Mutating an antibody against a Colletotrichum LysM protein

The target was a LysM domain-containing protein from the Colletotrichum gloeosporioides species complex.

Target sequence: MKTSSIVLYAVAALAGLSEAKRGCRHDKANPGMGWYYIVSGDTLNDIAADFSTTATHLAEINGIANPDSIPADKTIVVPCA

Starting antibody Fv, with heavy (H:) and light (L:) chains each numbered sequentially: VH: QVQLVQSGAEVKKPGSSVKVSCKASGGSFKYLVISWVRQAPGQGLEWMGWISPLSGKTNYAQKFQGRVIITADESSNTAYMELNSLKSEDTAVYYCAKMMYLILDSPDEPPQLAIDIWGQGTMVTVSS VL: DIVLTQTPLSLPVSLGDQASISCRSSQSLLLSNGDNPLHWYLQKPGQSPKLLIYKASERESGVPDRFSGSGSGTDFTLKISRVEAEDLGVYFCSQTNSDQKTTFGAGTKLELK

Co-folded model of the target and the binder:
Amino acid sequence: MKTSSIVLYAVAALAGLSEAKRGCRHDKANPGMGWYYIVSGDTLNDIAADFSTTATHLAEINGIANPDSIPADKTIVVPCA
Amino acid sequence: QVQLVQSGAEVKKPGSSVKVSCKASGGSFKYLVISWVRQAPGQGLEWMGWISPLSGKTNYAQKFQGRVIITADESSNTAYMELNSLKSEDTAVYYCAKMMYLILDSPDEPPQLAIDIWGQGTMVTVSS
Amino acid sequence: DIVLTQTPLSLPVSLGDQASISCRSSQSLLLSNGDNPLHWYLQKPGQSPKLLIYKASERESGVPDRFSGSGSGTDFTLKISRVEAEDLGVYFCSQTNSDQKTTFGAGTKLELK
């Protein structure tokens, strides 16, 4: 059974808004950087996309050996203008 | 994998300056915080300062304030450390090193840095 | 500046011995979240230093489990359960403070008796 086009369109529009940049706390000591608190369900790829970078670059910045397995409830540094 | 390759050994006279280069590869240079650390023969490690290429911000150890200049060139992925008014006690191996931000358990703590990857070192000998 | 005091400065061992190296900080390094940003480096003869332990107790990738770090606040310890020949060299503790300035301990030379 197909869902209505209005519902699918509205969900896609909200999902697009929910994929907007994540907020960060700006690092006054290193302008252009900030920190982001990882929540359950985050992936490094999704975080990186929201901060206009790559998972590889975030892993390098934060010393992450395995970018596919990031801990929830931890803080990482991100580029954050 | 970030790699740091430094310029070759130098022999300098007292009163002159030296400029050591540190070329980064395998990463996004502008986001790497680069420290400089020296080690006199048979001695310990002495942190000199760091640079953030993104902002151009530098942070110098008090001992080297006014004598050291750390710069970065994004177009060549290279950081530089210049030490002025050289004396014989400046004879040392000079390292560049990449810092990493520590993953912390709390949103309330400011970022902390630690050195994780070191260059091969550059011997600078100051002799008359 | 935060001063790190390492003891002993020289630690003669036989292969297979347990070794213990102390690092004492002039100020507490304990963060409000319970983390201790105190790090250990090994410099083997003729080589650059390499990261061994970070945040007091976390082993860097590829570091054997015979290395362990412990401690909190001002007193930290690096232990080697069974010294091997490749473990010989100089061990440095290090910290970076809230002003983003790094200091090192003077080093502990692990050497054969």
């Amino acid at each position: 059974m197909k869902t209505s086009s209005i519902v699918l369109y509205a969900v896609a529009a909200l999902a697009g808004l929910s994929e907007a940049k994540r907020g960060c706390r700006h690092d006054k000591a290193n302008p252009g950087m900030g920190w982001y608190y990882i929540v359950s369900g985050d992936t490094l790829n999704d975080i990186a996309a929201d901060f206009s970078t790559t998972a590889t670059h975030l892993a390098e910045i934060n010393g992450i050996a395995n970018p596919d397995s990031i801990p929830a409830d931890k803080t990482i540094v991100v580029p954050c203008a | 994998q970030v790699q740091l390759v430094q310029s070759g050994a130098e022999v300098k006279k007292p009163g002159s300056s030296v400029k050591v280069s540190c070329k980064a590869s395998g990463g996004s240079f502008k986001y790497l915080v680069i420290s400089w650390v020296r080690q006199a023969p048979g001695q310990g490690l002495e942190w000199m300062g760091w640079i953030s290429p993104l902002s151009g911000k530098t942070n110098y150890a008090q001992k080297f304030q006014g004598r050291v200049i750390i710069t970065a060139d994004e177009s060549s992925n290279t950081a530089y450390m210049e030490l002025n008014s050289l004396k014989s006690e400046d004879t040392a191996v000079y390292y560049c090193a990449k810092m990493m931000y520590l993953i912390l358990d709390s949103p309330d703590e400011p970022p902390q840095l630690a050195i994780d990857i070191w260059g091969q070192g550059t011997m600078v000998t100051v002799s008359s | 500046d935060i001063v790190l005091t390492q003891t002993p400065l020289s630690l003669p061992v036989s292969l297979g011995d347990q070794a213990s190296i102390s690092c004492r900080s002039s100020q507490s390094l304990l963060l409000s979240n319970g983390d201790n940003p105190l790090h250990w480096y090994l410099q083997k003869p003729g080589q650059s230093p390499k990261l061994l332990i970070y945040k007091a107790s976390e082993r860097e990738s590829g570091v054997p489990d015979r290395f362990s770090g412990s401690g909190s606040g001002t007193d930290f310890t690096l232990k080697i359960s069974r010294v091997e020949a490749e473990d010989l060299g100089v061990y440095f503790c290090s910290q970076t403070n809230s002003d983003q300035k790094t200091t090192f301990g003077a080093g502990t030379k692990l050497e054969l008796k």

Every structure and binding effect described here was computed, and none was measured.

Round 1 changed H:tyrosine 31 to threonine, H:tyrosine 101 to aspartate, H:isoleucine 103 to valine and H:proline 107 to alanine. H:Tyr31, in CDR-H1, had rested on the target's Met33, Ile61 and Pro79 (target residues carry no prefix). In CDR-H3, H:Tyr101 had hydrogen-bonded to Asn30 and the Ile61 backbone while packing against Ile61 and Val77. H:Ile103 had touched Ile64, Lys74 and Ile76, and H:Pro107 had met Arg25, Trp35 and Tyr37. The predicted binding verdict was strongly unfavorable. No reliable pose emerged, perhaps because every replacement removed nonpolar surface.

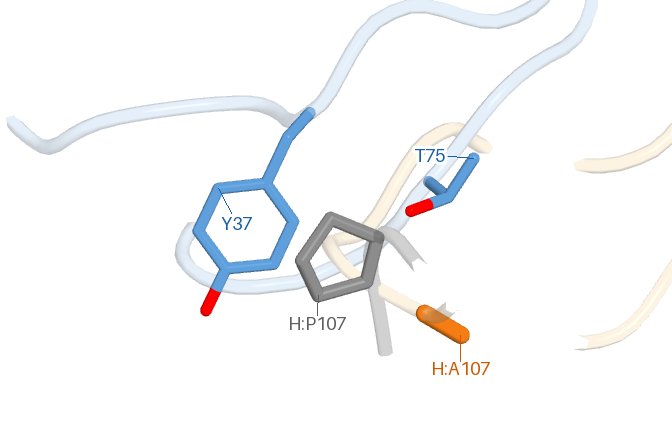
H:proline 107 to alanine near Tyr37 and Thr75, overlaid on the parent's pose, with the old side chain gray, the new one orange and target residues blue. In every panel, a dashed line is a polar contact in that particular model; the discussion ignores those that don't recur across predictions.

Round 2 changed only H:tyrosine 101 to leucine, replacing the ring that lay against Ile61 and Val77. This greatly destabilized the modelled complex and left the pose uncertain. Leucine is hydrophobic too, so the site probably needs something more specific, such as tyrosine's shape and reach.

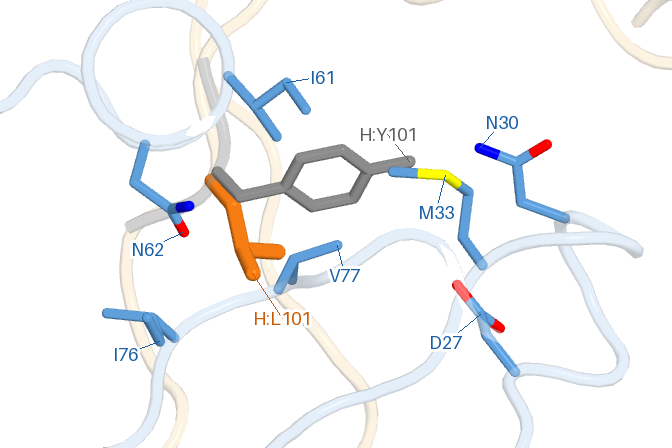
H:tyrosine 101 to leucine near Asn30, Ile61 and Val77, overlaid on the parent's pose.

Round 3 combined H:serine 28 to tyrosine, H:isoleucine 103 to alanine and H:aspartate 116 to alanine. The serine had touched His57, the isoleucine had sat among Ile64, Lys74 and Ile76, and the aspartate had grazed Gly63. The set tended to worsen predicted binding, with no dependable pose. Lost packing at H:103 was one plausible cause.

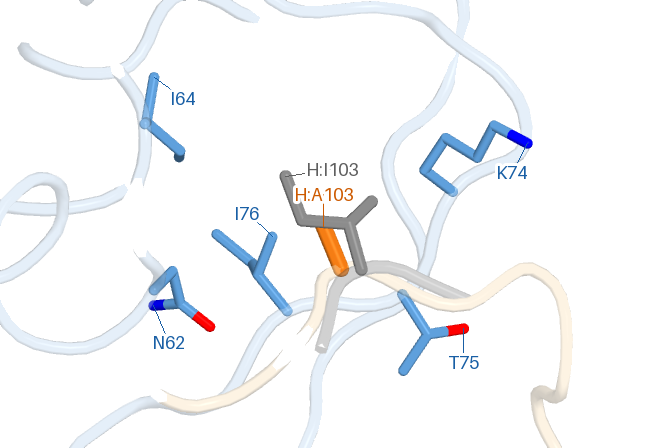
H:isoleucine 103 to alanine beside Ile64, Lys74 and Ile76.

Round 4 changed H:leucine 104 to glycine, at a CDR-H3 position whose backbone hydrogen-bonded to the strand residue Thr75. This sequence was predicted to bind more tightly and became the parent. The backbone bond survived, though H:Ile103 lost contact with Ile64. The leucine side chain was apparently dispensable, but the contacts did not explain the gain.

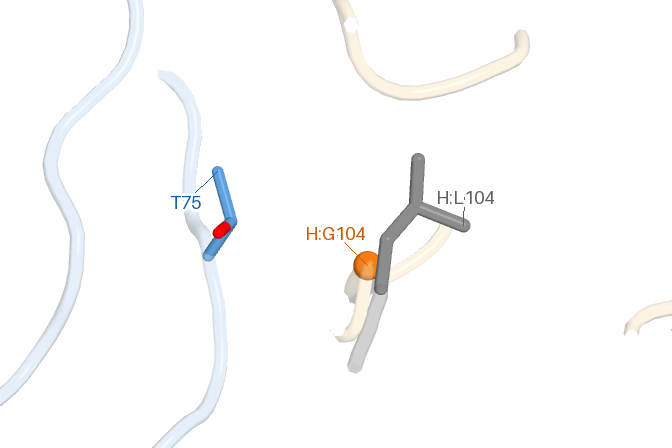
H:leucine 104 to glycine beside Thr75.

Round 5 tried H:serine 55 to isoleucine, H:tyrosine 101 to valine and H:proline 110 to histidine. The serine, in CDR-H2, had touched Pro31, the tyrosine had reached from Ile61 to Asn30, and the proline had leaned on Trp35. The computed verdict was heavily unfavorable, and the antibody could not be placed reliably. Losing the tyrosine may have been enough, as in round 2.

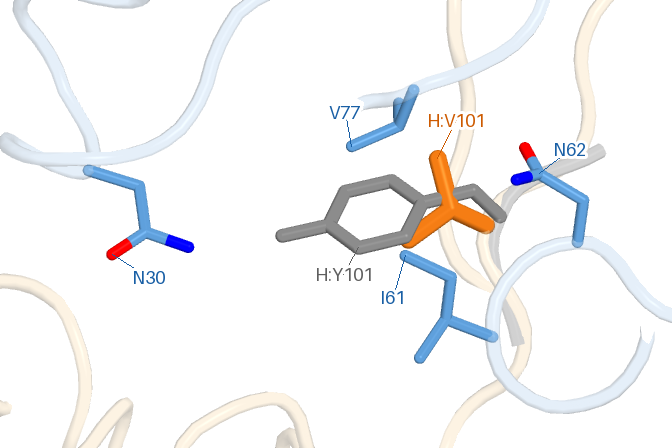
H:tyrosine 101 to valine near Asn30, Ile61 and Val77, overlaid on the parent's pose.

Round 6 made H:tyrosine 31 to aspartate, H:serine 55 to methionine and L:glutamine 100 to asparagine. These residues had respectively covered the Met33, Ile61 and Pro79 patch, touched Pro31 and brushed Ala29. Together the mutations destabilized the predicted complex, and its pose was unclear. A carboxylate probably suited that nonpolar patch poorly.

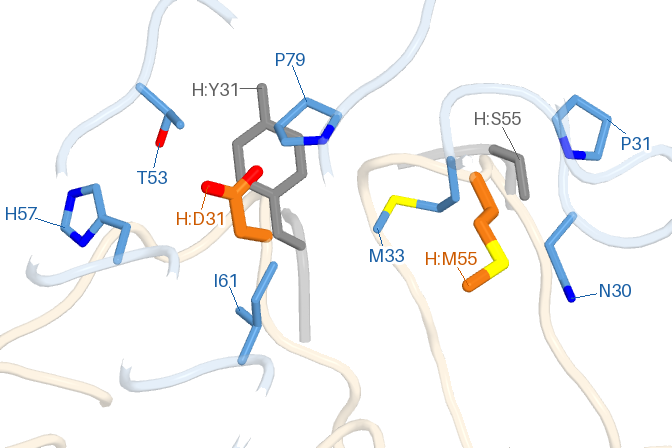
H:tyrosine 31 to aspartate and H:serine 55 to methionine near Pro31, Met33, Ile61 and Pro79.

Round 7 changed H:methionine 100 to phenylalanine, where CDR-H3 only skimmed Ile61 and Gly63. The swap tended to weaken modelled binding. With no trustworthy pose, there were no new contacts to explain why.

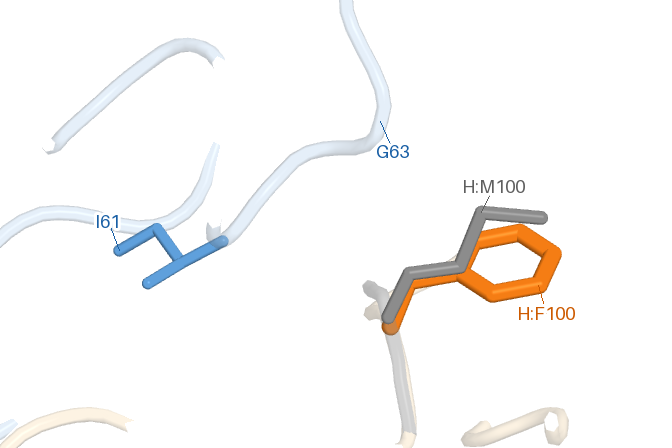
H:methionine 100 to phenylalanine near Ile61 and Gly63, overlaid on the parent's pose.

Round 8 paired H:lysine 98 to leucine with H:tyrosine 101 to glutamine. The lysine had packed against the helix residue Glu60 and hydrogen-bonded to its backbone, next to the tyrosine's partner Ile61. This sequence was expected to bind far more loosely and had no convincing pose. Leucine cannot make that side-chain bond and glutamine has no ring, so both holds on the helix may have weakened.

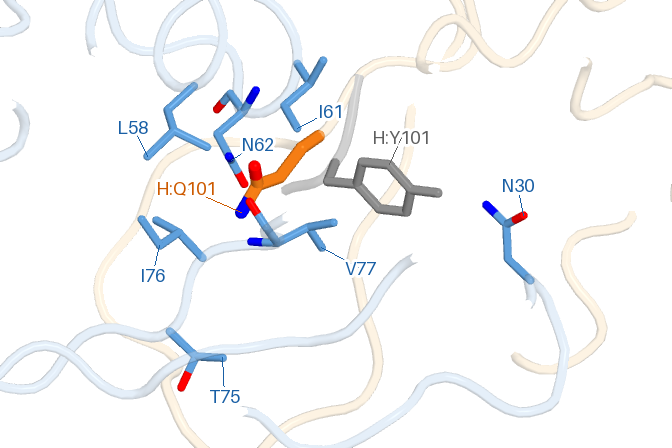
H:tyrosine 101 to glutamine near Asn30, Ile61 and Val77, overlaid on the parent's pose.

Round 9 brought H:tyrosine 31 to histidine, H:serine 52 to tryptophan and H:glycine 104 to histidine. The tyrosine had covered its nonpolar patch, the serine had hydrogen-bonded to Asn30, and the glycine had paired with Thr75. The predicted verdict was neutral, and the parent stayed. H:His31 kept Met33 and Pro79 and bonded to His57, H:Trp52 packed against Asn30, and H:His104 preserved the backbone pairing. These contacts may have offset the hydrogen bonds lost to Asn30 and Arg25.

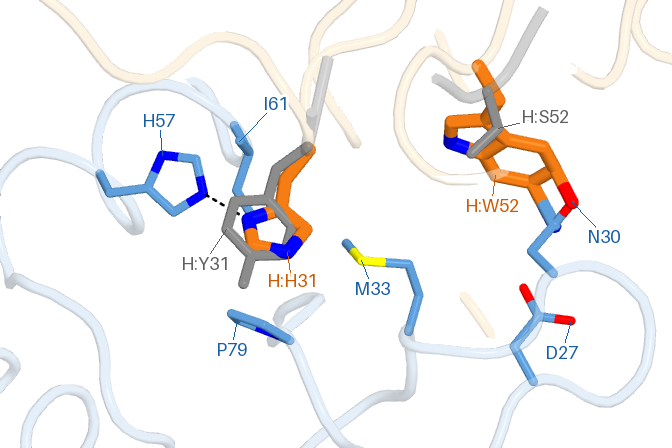
H:tyrosine 31 to histidine and H:serine 52 to tryptophan near Asn30, Met33, His57 and Pro79.

Round 10 changed H:tyrosine 101 to serine, H:serine 106 to histidine and H:proline 107 to phenylalanine. Besides the tyrosine's hold on Ile61 and Val77, this involved backbone bonds from H:Ser106 to Thr75 and from H:Pro107 to Arg25 and Trp35. The modelled complex was severely destabilized, with no settled pose. Serine offers a hydroxyl without the ring, and removing proline may also have loosened the loop.

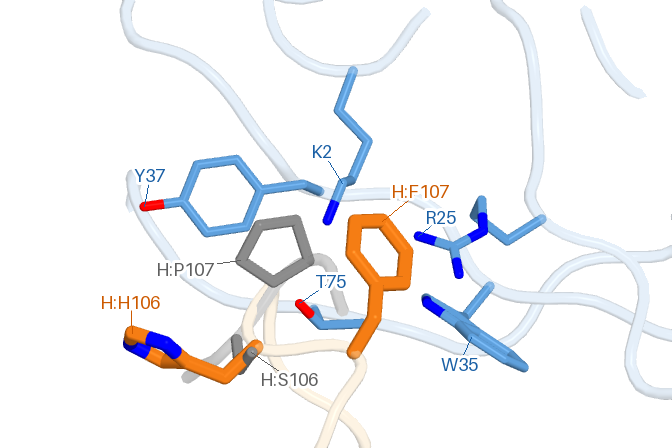
H:proline 107 to phenylalanine and H:serine 106 to histidine near Arg25, Trp35, Tyr37 and Thr75, overlaid on the parent's pose.

Round 11 made H:glycine 27 to tyrosine and H:aspartate 108 to tyrosine. The glycine, in CDR-H1, had hardly reached Glu60, while the aspartate had formed a salt bridge with Arg25. The pair tended to improve predicted binding and was carried forward. H:Tyr27 packed against His57, whereas H:Tyr108 only brushed Arg25 and Trp35. New contact with the helix may have outweighed the lost salt bridge.

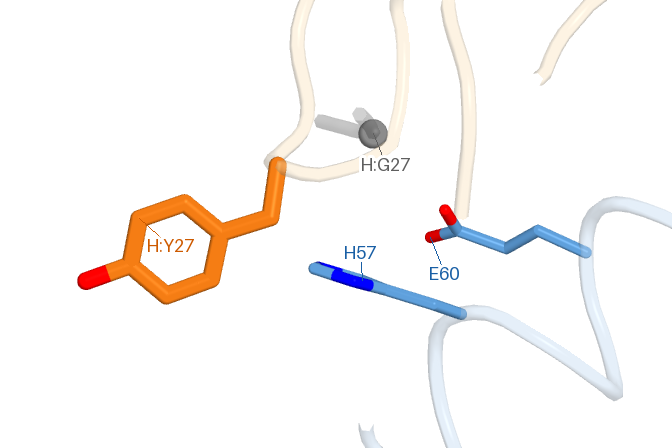
H:glycine 27 to tyrosine beside His57 and Glu60.

Round 12 combined H:tyrosine 101 to arginine, H:glycine 104 to alanine and H:serine 106 to arginine. The tyrosine had lain against Ile61 and Val77, and the other two had bonded to Thr75 through their backbones. The sequence was computed to bind much more loosely, and its pose was unresolved. A charge at the largely nonpolar H:101 site was the likeliest problem.

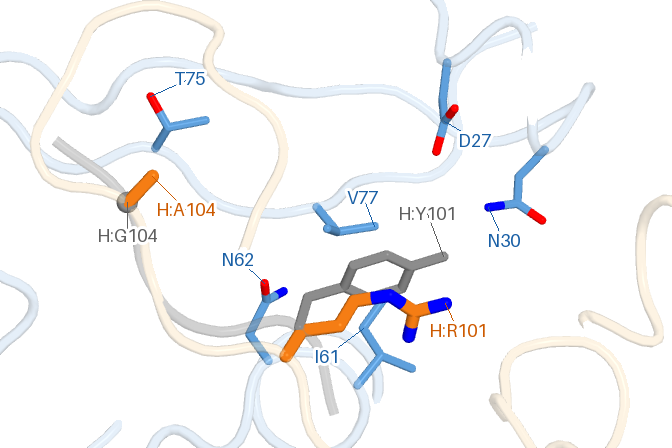
H:tyrosine 101 to arginine and H:glycine 104 to alanine near Ile61, Thr75 and Val77.

Round 13 tried H:tyrosine 101 to tryptophan and H:leucine 102 to phenylalanine. The tyrosine had bonded to Asn30 and Ile61, and the leucine had grazed Thr75. The predicted verdict was strongly unfavorable. H:Trp101 kept the Ile61 backbone bond and packed against Asn30, Ile61 and Val77, but made no hydrogen bond to Asn30. H:Phe102 found no steady partner, and H:Lys57 left Ala29. The larger ring may have fitted poorly, though these shifts hardly explained so large a drop.

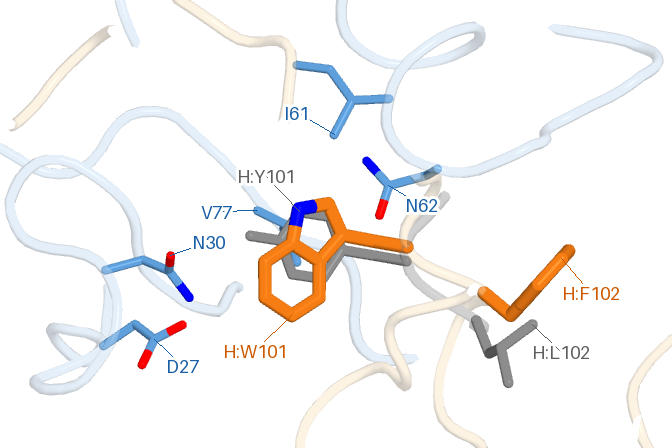
H:tyrosine 101 to tryptophan and H:leucine 102 to phenylalanine near Asn30, Ile61 and Val77.

Round 14 made H:methionine 100 to phenylalanine, H:serine 106 to arginine, H:proline 111 to methionine and L:glutamate 60 to phenylalanine. H:Met100 had touched Gly63, H:Ser106 had bonded to Thr75, and H:Pro111 had rested on Trp35, Thr75 and Val77. L:Glu60 had no steady target contact. The combination stabilized the predicted complex and became the parent.

H:Met111 spread across Asp27, Asn30, Met33, Gly34, Trp35 and Val77, and its backbone bonded to Asp27. H:Phe100 met Asn62 and Gly63, H:Arg106 only skimmed Thr75, and L:Phe60 made no lasting contact. H:Ser52 and H:Tyr101 lost their bonds to Asn30. The flexible methionine's broad packing was a plausible source of the gain, especially as H:Phe100 alone had fared worse in round 7.

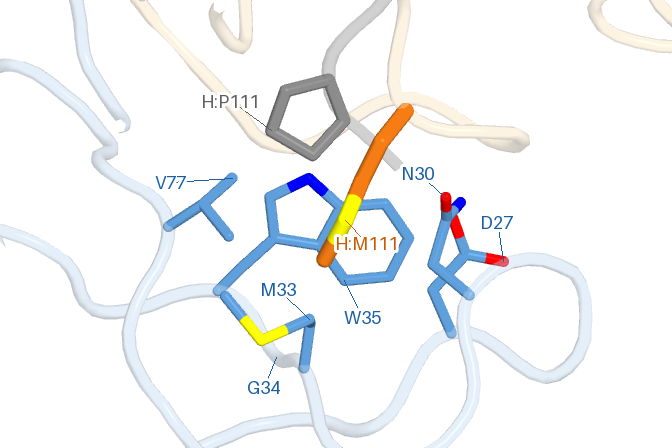
H:proline 111 to methionine near Asp27, Met33, Trp35 and Val77, with the parent overlaid on the new pose.

Round 15 changed H:serine 55 to asparagine, H:tyrosine 108 to glycine and L:alanine 56 to valine. The serine had touched Pro31, the tyrosine had brushed Trp35, and the alanine had no steady target contact. These tended to improve computed binding and were kept. H:Asn55 hydrogen-bonded to Asn30 and the Pro31 backbone, while the other two stayed peripheral. H:Tyr101 regained its Asn30 bond and H:Lys98 formed a salt bridge with Glu60, although H:Met111 and L:Gln100 lost their bonds to Asp27 and Asn30 respectively. An amide, which both donates and accepts hydrogen bonds, probably suited this target loop.

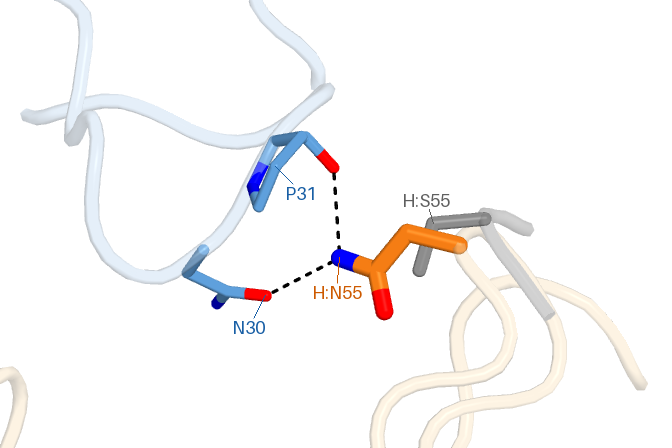
H:serine 55 to asparagine beside Asn30 and Pro31.

Round 16 changed only H:lysine 98 to proline, at the residue holding Glu60 by packing, a hydrogen bond and a salt bridge. This sequence was predicted to bind far more loosely, with no credible pose. Like the leucine in round 8, proline lacks the charged amine, and it may also have distorted the base of CDR-H3.

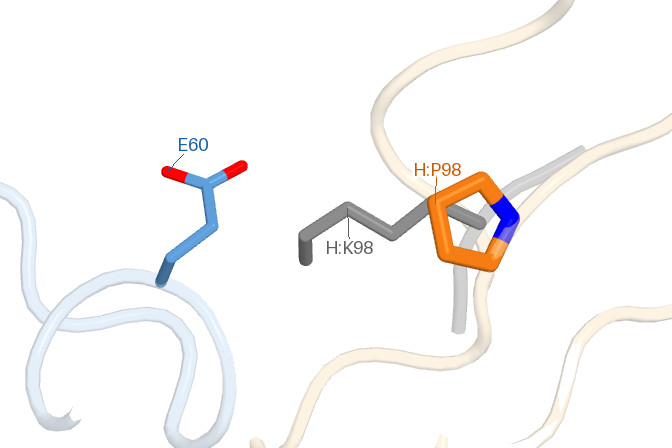
H:lysine 98 to proline near Glu60, overlaid on the parent's pose.

Round 17 combined H:leucine 32 to proline, H:leucine 54 to tyrosine, H:isoleucine 103 to leucine and H:arginine 106 to glycine. H:Leu32 had grazed Ile61, H:Leu54 had covered Gly32 and Met33, H:Ile103 had sat among Asn62, Ile64, Lys74 and Ile76, and H:Arg106 had skimmed Thr75. The modelled verdict was heavily unfavorable. H:Tyr54 kept the same partners and H:Gly106 made backbone bonds to Asp73 and Thr75, but H:Leu103 retained only Ile64. H:Pro32 brushed Glu60, while H:Val2 and H:Tyr27 lost contact with Glu60 and Thr56 respectively. Poorer packing at H:103 or a reshaped CDR-H1 could have been responsible.

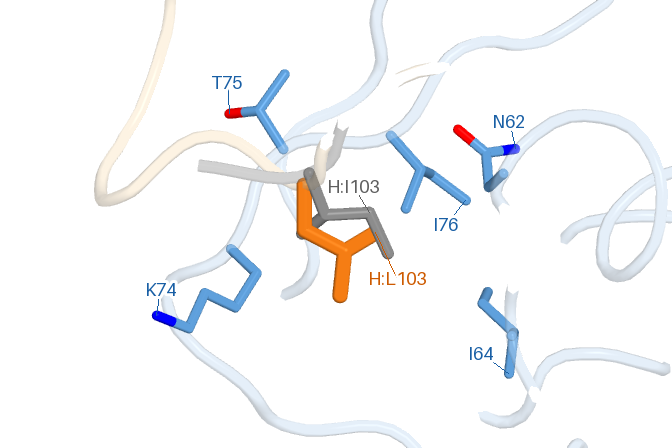
H:isoleucine 103 to leucine among Asn62, Ile64, Lys74 and Ile76.

The best design came from round 15 and was predicted to bind far better than the start, with a confidently modelled interface. It carried H:Tyr27, H:Asn55, H:Phe100, H:Gly104, H:Arg106, H:Gly108, H:Met111, L:Val56 and L:Phe60.

Its sequence: VH: QVQLVQSGAEVKKPGSSVKVSCKASGYSFKYLVISWVRQAPGQGLEWMGWISPLNGKTNYAQKFQGRVIITADESSNTAYMELNSLKSEDTAVYYCAKMFYLIGDRPGEPMQLAIDIWGQGTMVTVSS VL: DIVLTQTPLSLPVSLGDQASISCRSSQSLLLSNGDNPLHWYLQKPGQSPKLLIYKVSERFSGVPDRFSGSGSGTDFTLKISRVEAEDLGVYFCSQTNSDQKTTFGAGTKLELK

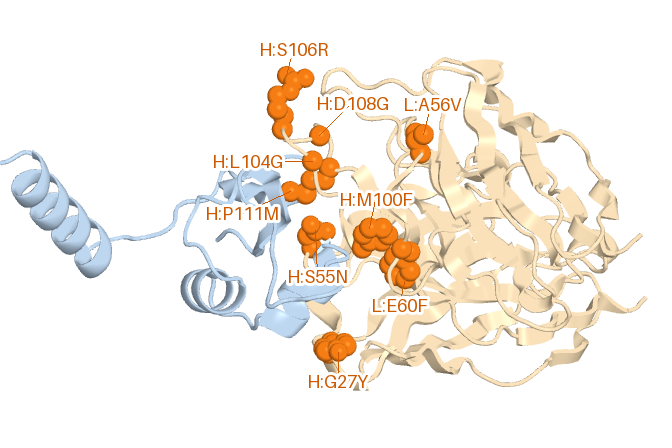
The final complex, with the target pale blue, the antibody pale orange and side chains that differ from the start as orange spheres.

Against this target, the predictions favor an interface built around CDR-H3. They most clearly want tyrosine at H:101, against Ile61 and Val77, and lysine at H:98, facing Glu60. They also favor glycine at H:104, with its backbone paired to Thr75. In the best model, H:Asp105 and H:Glu109 supplied negative charges for Lys74 and Arg25.

With less certainty, because these positions changed only alongside others, the predictions favor isoleucine at H:103 near Ile64 and Ile76, proline at H:107, and methionine at H:111 across Met33, Trp35 and Val77. The same goes for rings at H:27 and H:31, over the helix and the Met33 and Pro79 patch, and an amide at H:55 for the Asn30 loop.

They argue against replacing H:Tyr101, even with another hydrophobic or aromatic residue, and against removing the H:Lys98 charge. Shrinking or reshaping H:Ile103 and putting an acid at H:31 also look risky, and phenylalanine at H:100 was favored only in combination with other mutations.